# Designing a minibinder for a RES domain-containing protein

The target is a RES domain-containing protein from the Bacteroidota/Chlorobiota group, possibly a single domain of it.

Target sequence: MEVFRIVKEEYSETLSSSGSANRWNRAGQLVIYTGASRSLSSLELVVHKGAILPTVRYKVLVISIADDDHLVQQIRKDELPYHWRTMAAYSALQKIGSDWYSQQRSLCLKIPSAIVPQEYNYLINTEHPAFIDNVRLVRTENYFWDSRLL

Starting binder: HDDDDDEDDDDDTEELLKFYRKLIKSLMRQLIKRNPELREYFESFLESDDESDEQFFEKLARQFIQ

Predicted starting complex, target first:
């Protein structure tokens, strides 16, 4: 399957994680966050970070994950704390993600998007033994502004 | 030289907000094409003819930034 991550051009040459803490990981955990579509990944970036600038070059990382259901575990919305989309839930979500990462339960974790809960993010544990053989940066695409937006 | 920078900041901010609003609405429409059930989820952002940019982003923050 293909999943998508939008990055500044300077970070587009490799498939890696900074290890910065985020909603589902603690600092030092090398997790790659992806969206199920280009539109989802773009909306999350704009809403969550406020950070797509017309003057900055971005790339879409098109990432292939091998089609093997055993590589992916899913957490459904009904398994999450009440108000899981809020900042108050961050410590609970980070515990869930940290346990998944540290125990290497699967290569990927499929989770609902906090921005669009009907859609999914795919987290990739870059330190999982299955990573090298099952995850590949297939291509990078220019992230274009639709001229109808100007 | 400091005064010139201050005056430019207000104009740039207004244009940037207009850019983000257009981008966000375009992305919402693309998501609805993929997943029609999202139409009701995004409806209030797409049907607001009389809404100011400030009102749009206040609503966005209420729904997505808690």
């Amino acid at each position: 399957m293909e999943v998508f991550r939008i990055v500044k051009e300077e970070y587009s040459e490799t498939l890696s994680s900074s290890g910065s803490a985020n909603r589902w990981n603690r600092a030092g955990q090398l997790v790659i966050y992806t969206g199920a579509s280009r539109s989802l990944s773009s909306l999350e970036l704009v809403v969550h970070k406020g950070a797509i600038l017309p003057t900055v070059r971005y790339k879409v990382l098109v990432i292939s994950i091998a089609d093997d259901d055993h590589l992916v575990q899913q957490i459904r919305k009904d398994e999450l704390p009440y108000h899981w989309r809020t900042m108050a839930a961050y410590s609970a979500l980070q515990k869930i993600g940290s346990d998944w990462y540290s125990q290497q339960r699967s290569l990927c974790l499929k989770i609902p998007s906090a921005i669009v809960p009907q859609e999914y993010n795919y987290l990739i544990n870059t330190e999982h033994p299955a990573f090298i053989d099952n995850v590949r940066l297939v291509r990078t695409e220019n992230y274009f502004w639709d001229s109808r937006l100007l | 030289h400091d005064d010139d920078d201050d005056e430019d900041d207000d104009d740039d901010t207004e244009e940037l907000l207009k850019f983000y609003r257009k981008l966000i609405k375009s992305l919402m429409r693309q998501l609805i094409k993929r997943n029609p059930e999202l139409r009701e989820y995004f409806e209030s952002f797409l049907e607001s003819d009389d809404e100011s940019d400030e009102q749009f982003f206040e609503k966005l923050a209420r729904q997505f930034i808690q």

All structures and binding outcomes here are computed predictions, not measurements.

## Around the target's Leu43 and residues 115–119

What does the binder change Phe42→Leu do to predicted affinity? It reduces it sharply, so the starting design remains the template, the best design so far. In the binder's second helix, Phe42 rests against the target's Leu43 and Val116, whereas leucine keeps no steady contact. The smaller side chain probably cannot span this hydrophobic patch.

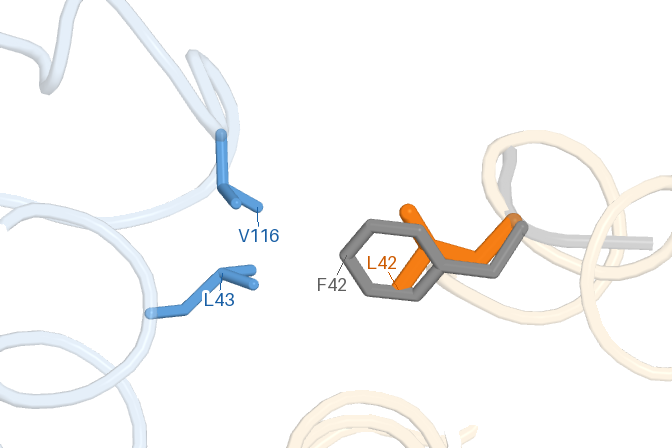
Phe42→Leu beside the target's Leu43 and Val116, with the old side chain gray, the new one orange and target residues blue. The close-ups each come from a single predicted structure, whose polar contacts are dashed; a bond that most other predictions lack is treated as absent in the text.

Do Phe19→Leu and Phe64→His together make a better, worse or equivalent binder? An equivalent one, as modelled, and the template stays. In the first helix, Phe19 lies against the target's Pro54, Trp145 and Leu150, while leucine only grazes Ser147. In the third, His64 keeps phenylalanine's contacts with the target's Val47 and Ile115 and adds a hydrogen bond to the Ile115 backbone. Both changes may be harmless, or they may cancel.

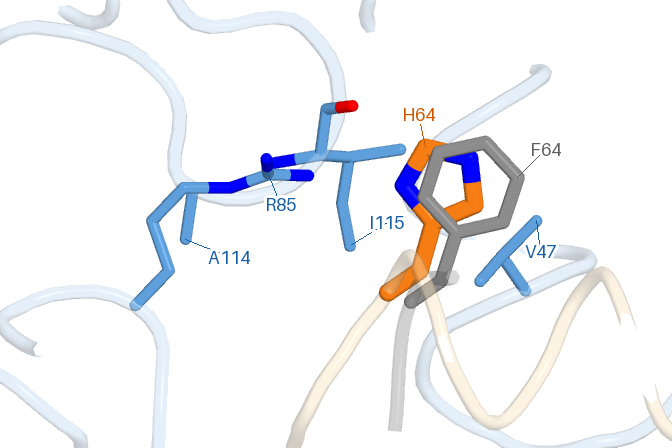
Phe64→His with the target's Val47, Arg85, Ala114 and Ile115.

Would the Glu37→Lys mutant bind better or worse than the template? Neither, the prediction says, so it is set aside. Glu37, in the second helix, touches the target's Gln118, and lysine makes no lasting contact. Tolerance of a charge reversal suggests this position contributes little.

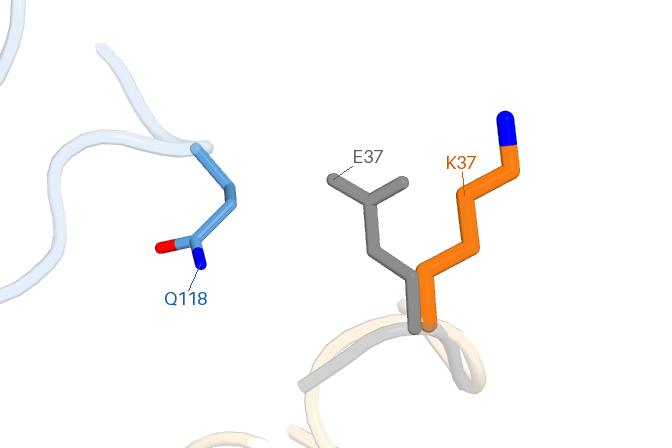
Glu37→Lys near the target's Gln118.

Does Tyr41→Thr make the binder stick better? No, predicted binding worsens. Tyr41, also in the second helix, covers the target's Val116, Pro117 and Gln118 and hydrogen-bonds to Arg85 and the Ile115 backbone. The much shorter threonine only hydrogen-bonds to Gln118, and the binder's Ile65 replaces Phe64 against the target's Val47. Losing the ring's reach plausibly costs something in this setting.

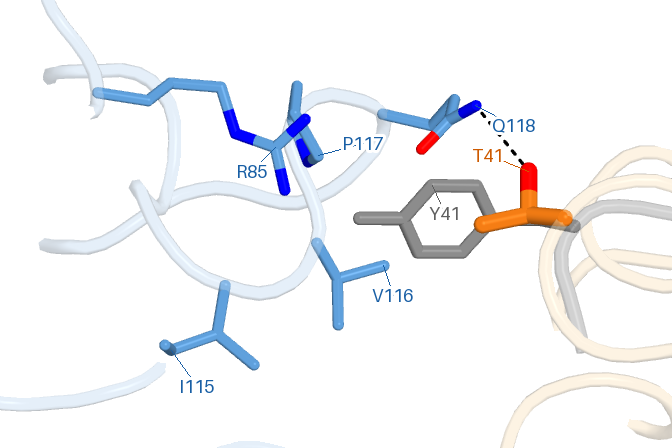
Tyr41→Thr with the target's Arg85 and residues Ile115 to Gln118.

How about Leu27→Ala? It severely impairs modelled binding. From the first helix, Leu27 nestles against the target's Ser39, Ser42 and Leu43. Alanine reaches only Leu43, and the binder's Gln30 loses its hydrogen bond to the target's Ser39. A methyl group seems too small to fill the site.

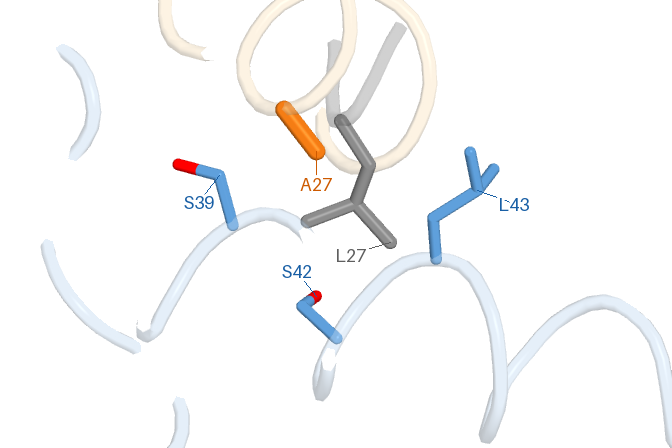
Leu27→Ala against the target's Ser39, Ser42 and Leu43.

What do Tyr41→Asn and Phe64→Val do to affinity? They leave it about the same in the prediction, and neither is kept. Asn41 gives up tyrosine's network and merely brushes the target's Gln118. Val64 stays on the target's Ile115 and gains a backbone hydrogen bond to Arg85, while the binder's Ile65 takes over Val47. This rearrangement may compensate, but the contacts don't settle it. Tyr41 is evidently not indispensable.

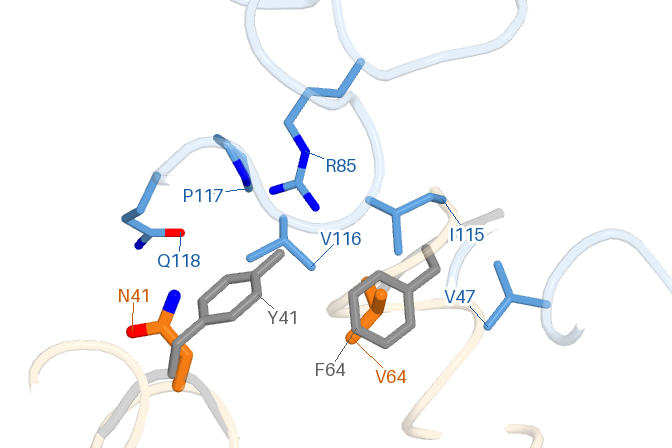
Tyr41→Asn and Phe64→Val with the target's Val47, Arg85 and residues Ile115 to Gln118.

Is the Leu38→Tyr mutant better, worse or equivalent? It is predicted to be far worse. Leu38, in the second helix, fits against the target's Val116, Gln118 and Glu119. The mutant cannot be placed on the target reliably, so tyrosine's contacts are unknown. Crowding by the larger ring is only a guess.

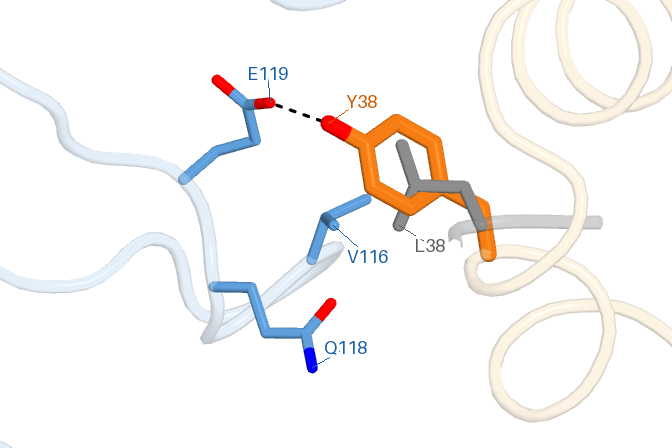
Leu38→Tyr with the target's Val116, Gln118 and Glu119.

Would Phe19→Tyr with Leu27→Phe bind better or worse than the template? Much worse, by computation. Tyr19 loses phenylalanine's packing and only skims the target's Trp145 and Asp146. Phe27 still meets the target's Ser42 and Leu43, but no longer Ser39. A rigid ring may fit poorly where leucine sat, although either change could be responsible.

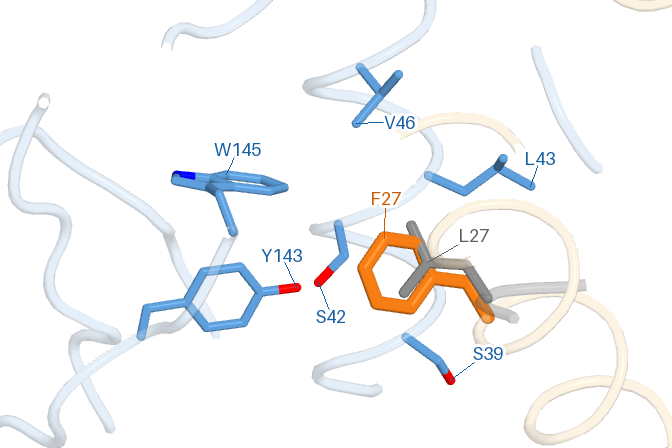
Leu27→Phe among the target's Ser39, Ser42, Leu43, Val46, Tyr143 and Trp145.

Does Asn35→Gln help the binder hold on? No, it weakens predicted binding. Asn35, in the loop between the first two helices, hydrogen-bonds to the target's Glu119, whereas glutamine makes only glancing contact with Gln118 and Glu119. The extra methylene probably carries the amide out of position.

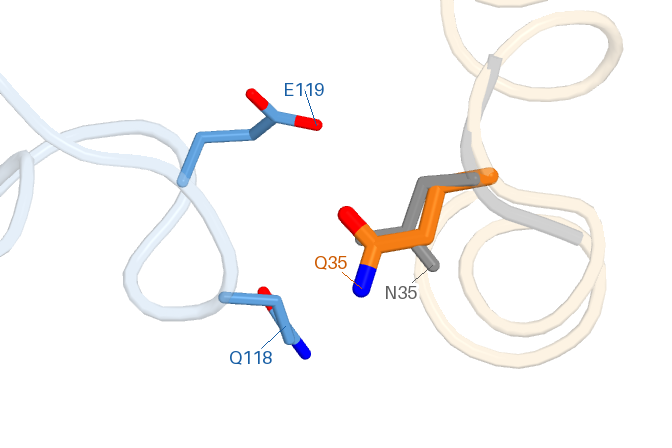
Asn35→Gln beside the target's Gln118 and Glu119.

## Around the target's residues 46–54 and 118–119

And Tyr20→Arg? It improves predicted binding, and this mutant becomes the template. Tyr20, in the first helix, leans on the target's Ile52 and hydrogen-bonds to the backbones of Gly50 and Ile52. Arginine only lightly touches Val46, His48, Lys49 and Gly50, which hardly explains the gain. Its flexible, positively charged side chain may suit the backbone carbonyls there.

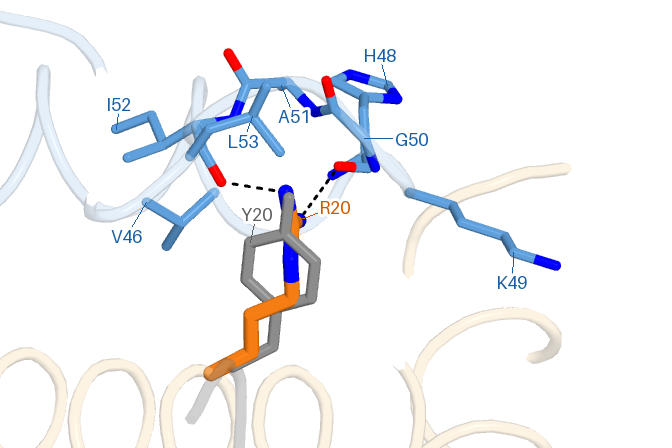
Tyr20→Arg along the target's Val46 and residues His48 to Leu53.

What do Lys22→Leu and Leu38→Thr do to affinity? The computed value hardly moves, so both are dropped. In the first helix, Lys22 touches the target's Leu149, while leucine has no stable partner. Thr38 keeps the target's Gln118 but loses Val116 and Glu119, and the binder's Asn35 gains a hydrogen bond to the Gln118 backbone. Position 38 seems to accept a smaller residue more readily than a larger one.

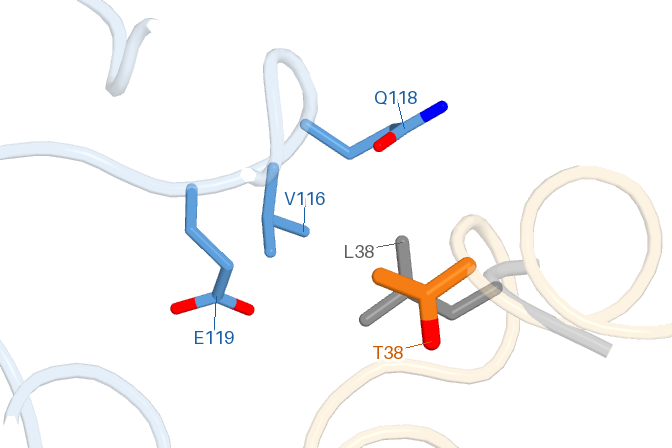
Leu38→Thr with the target's Val116, Gln118 and Glu119.

Do Phe19→Leu and Leu60→Val give a better, worse or equivalent binder? A better one, as predicted, and both join Arg20 in the template. Leu19 trades the target's Pro54, Trp145 and Leu150 for Ser147, while Val60, in the third helix, stays on Val47. The binder's Ile24 and Ile65 gain contact with the target's Leu43 and Val47 respectively, and its Lys22 and Leu23 let go of Leu149. Smaller side chains may let the helices settle closer, but neither change is tested alone, so neither can claim the credit.

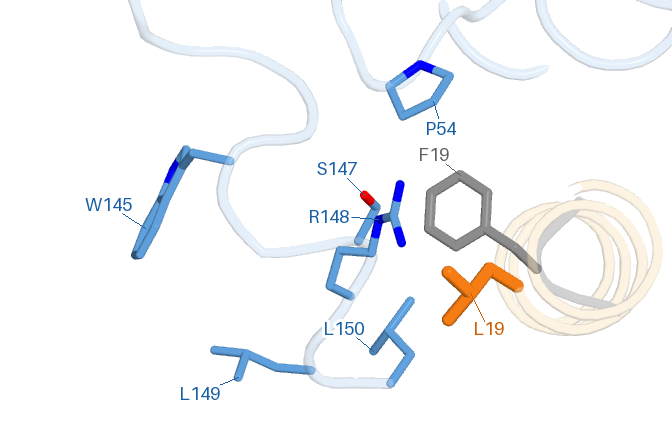
Phe19→Leu with the target's Pro54, Trp145 and residues Ser147 to Leu150.

## The rim of the interface and the target's Ser39–Leu43

Would Arg34→Ala bind better or worse than this template? About equally, in the model, and it is not adopted. Arg34, at the end of the first helix, forms a salt bridge with the target's Glu119 in the starting design, but now just grazes Ala36 and Ser37. Alanine has no steady contact, and there seems little left to lose.

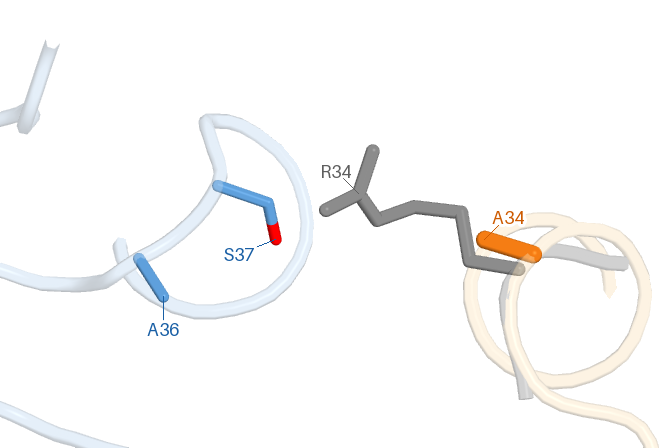
Arg34→Ala near the target's Ala36 and Ser37.

Does Gln66→Asn make the binder stick better? No, predicted binding stays roughly where it was, and Gln66 remains. This last binder residue lies against the target's Arg85 and Thr86, with a backbone-to-backbone hydrogen bond to Met87. Asparagine keeps the Thr86 and Met87 contacts and hydrogen-bonds to the Arg85 backbone. A grip that relies partly on main chain would be expected to tolerate either amide.

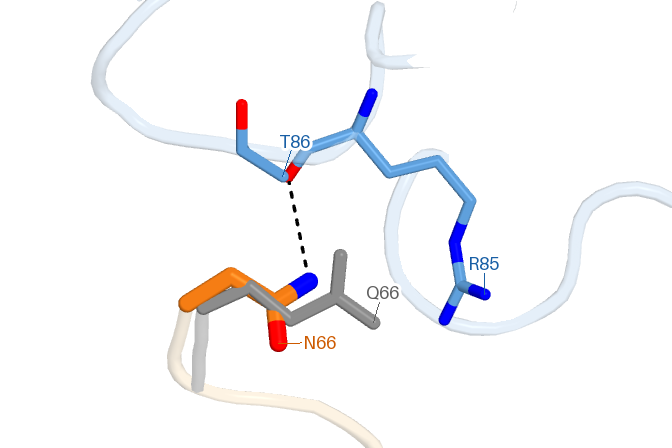
Gln66→Asn beside the target's Arg85 and Thr86.

What about Lys22→Arg? It has no clear effect on computed binding, so the template stands. The lysine now only brushes the target's Leu150, and arginine is similarly loose near Ser147. Both are long and positive, and neither appears to anchor anything.

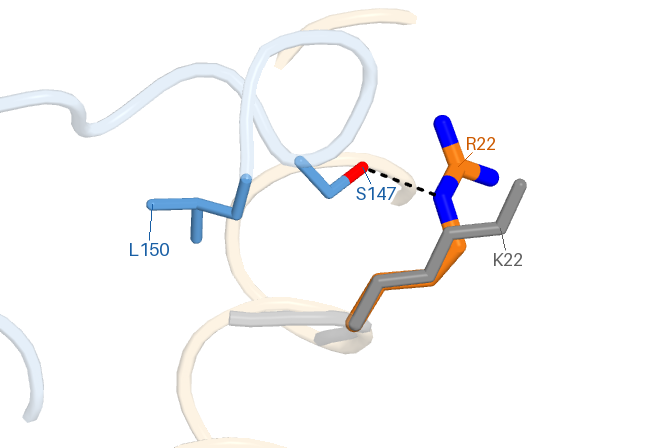
Lys22→Arg near the target's Ser147 and Leu150.

What does Leu16→Ile do to predicted affinity? It leaves it essentially alone and is not carried forward. Early in the first helix, either isomer rests on the target's Pro54, although the binder's Leu19 loses the target's Ser147 in the mutant. The proline ring seems indifferent to where its hydrophobic partner branches.

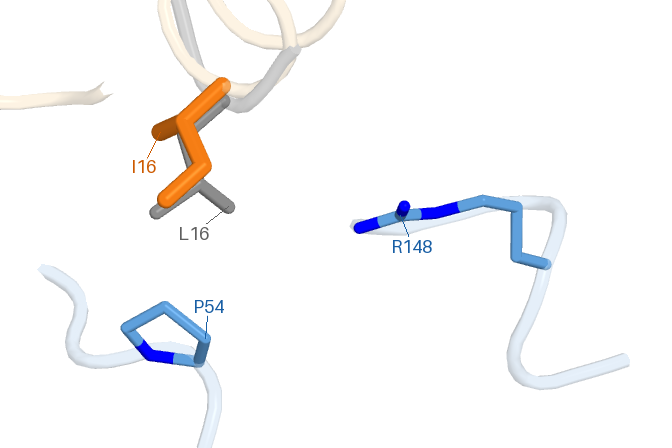
Leu16→Ile with the target's Pro54 and Arg148.

Are Leu27→Asn and Gln30→Leu better, worse or equivalent? Far worse, according to the prediction. Asn27 hydrogen-bonds to the target's Ser42 and still touches Leu43, but loses Ser39. Leu30, one helical turn along, meets the target's Ser39 but cannot form glutamine's hydrogen bond. Swapping polar and nonpolar roles probably mismatches the surface, though the two effects cannot be separated.

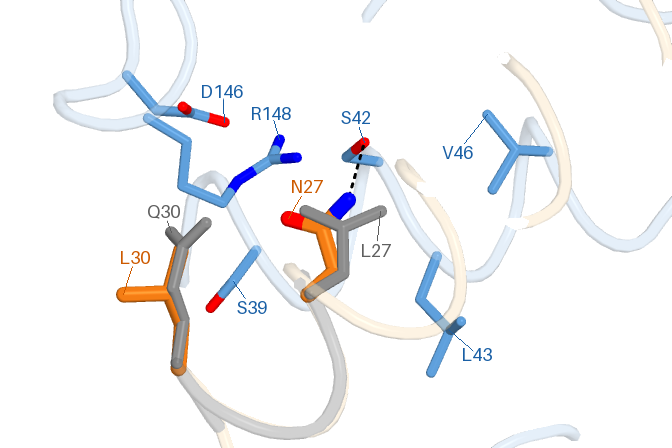
Leu27→Asn and Gln30→Leu with the target's Ser39, Ser42, Leu43, Val46, Asp146 and Arg148.

Would Lys22→Arg with Ile65→Leu bind better or worse than the template? Neither: modelled binding is similar, and the template is unchanged. Arg22 makes no persistent contact. In the binder's tail, Leu65 lies against the target's Val47 and His48 just as isoleucine does, so similar hydrophobic bulk appears sufficient.

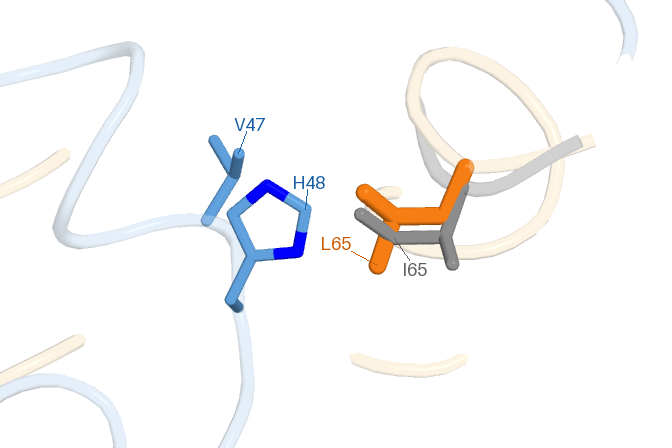
Ile65→Leu against the target's Val47 and His48.

## What the target wants from a binder

The best design carries Phe19→Leu, Tyr20→Arg and Leu60→Val. It is predicted to bind far better than the starting design, with a confidently modelled interface.

Final binder: HDDDDDEDDDDDTEELLKLRRKLIKSLMRQLIKRNPELREYFESFLESDDESDEQFFEKVARQFIQ

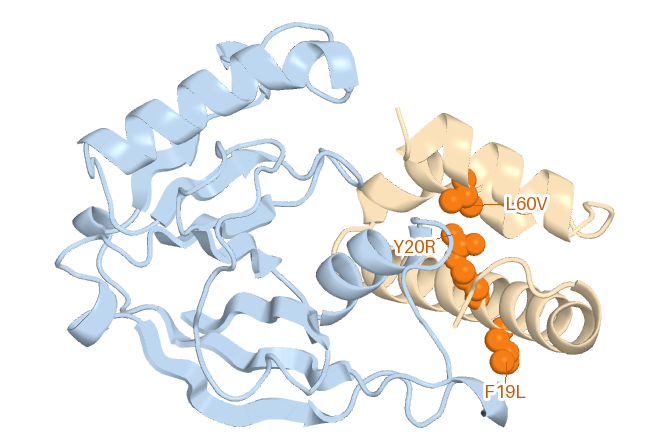
The final complex, with the target pale blue, the binder pale orange and side chains that differ from the start as orange spheres.

The predictions favor a well-fitted hydrophobic core around the target's Leu43, with binder Leu27 against Ser39, Ser42 and Leu43, and an aromatic Phe42 bridging Leu43 and Val116. Binder Ile24 and Leu31 also contact this patch, though neither is varied. Moderate aliphatic side chains suit binder positions 16, 19, 60 and 65, with the gain from Leu19 and Val60 seen only as a pair.

Among polar contacts, the predictions favor binder Arg20, which in the final model hydrogen-bonds to the backbones of the target's Val46 and Val47, and the short amide of Asn35 facing the target's Glu119. Binder Gln30, paired with the target's Ser39, looks worth keeping, as does Tyr41 across the target's residues 115–118, although one double mutant manages without that tyrosine. Binder positions 22, 34, 37 and 66 tolerate the changes tried.

The predictions argue against shrinking binder Phe42, lengthening Asn35, or placing tyrosine at 38 or threonine at 41. They also favor leaving Leu27 alone: every mutant that replaces it, whether with a smaller, aromatic or polar residue, is predicted to bind far worse.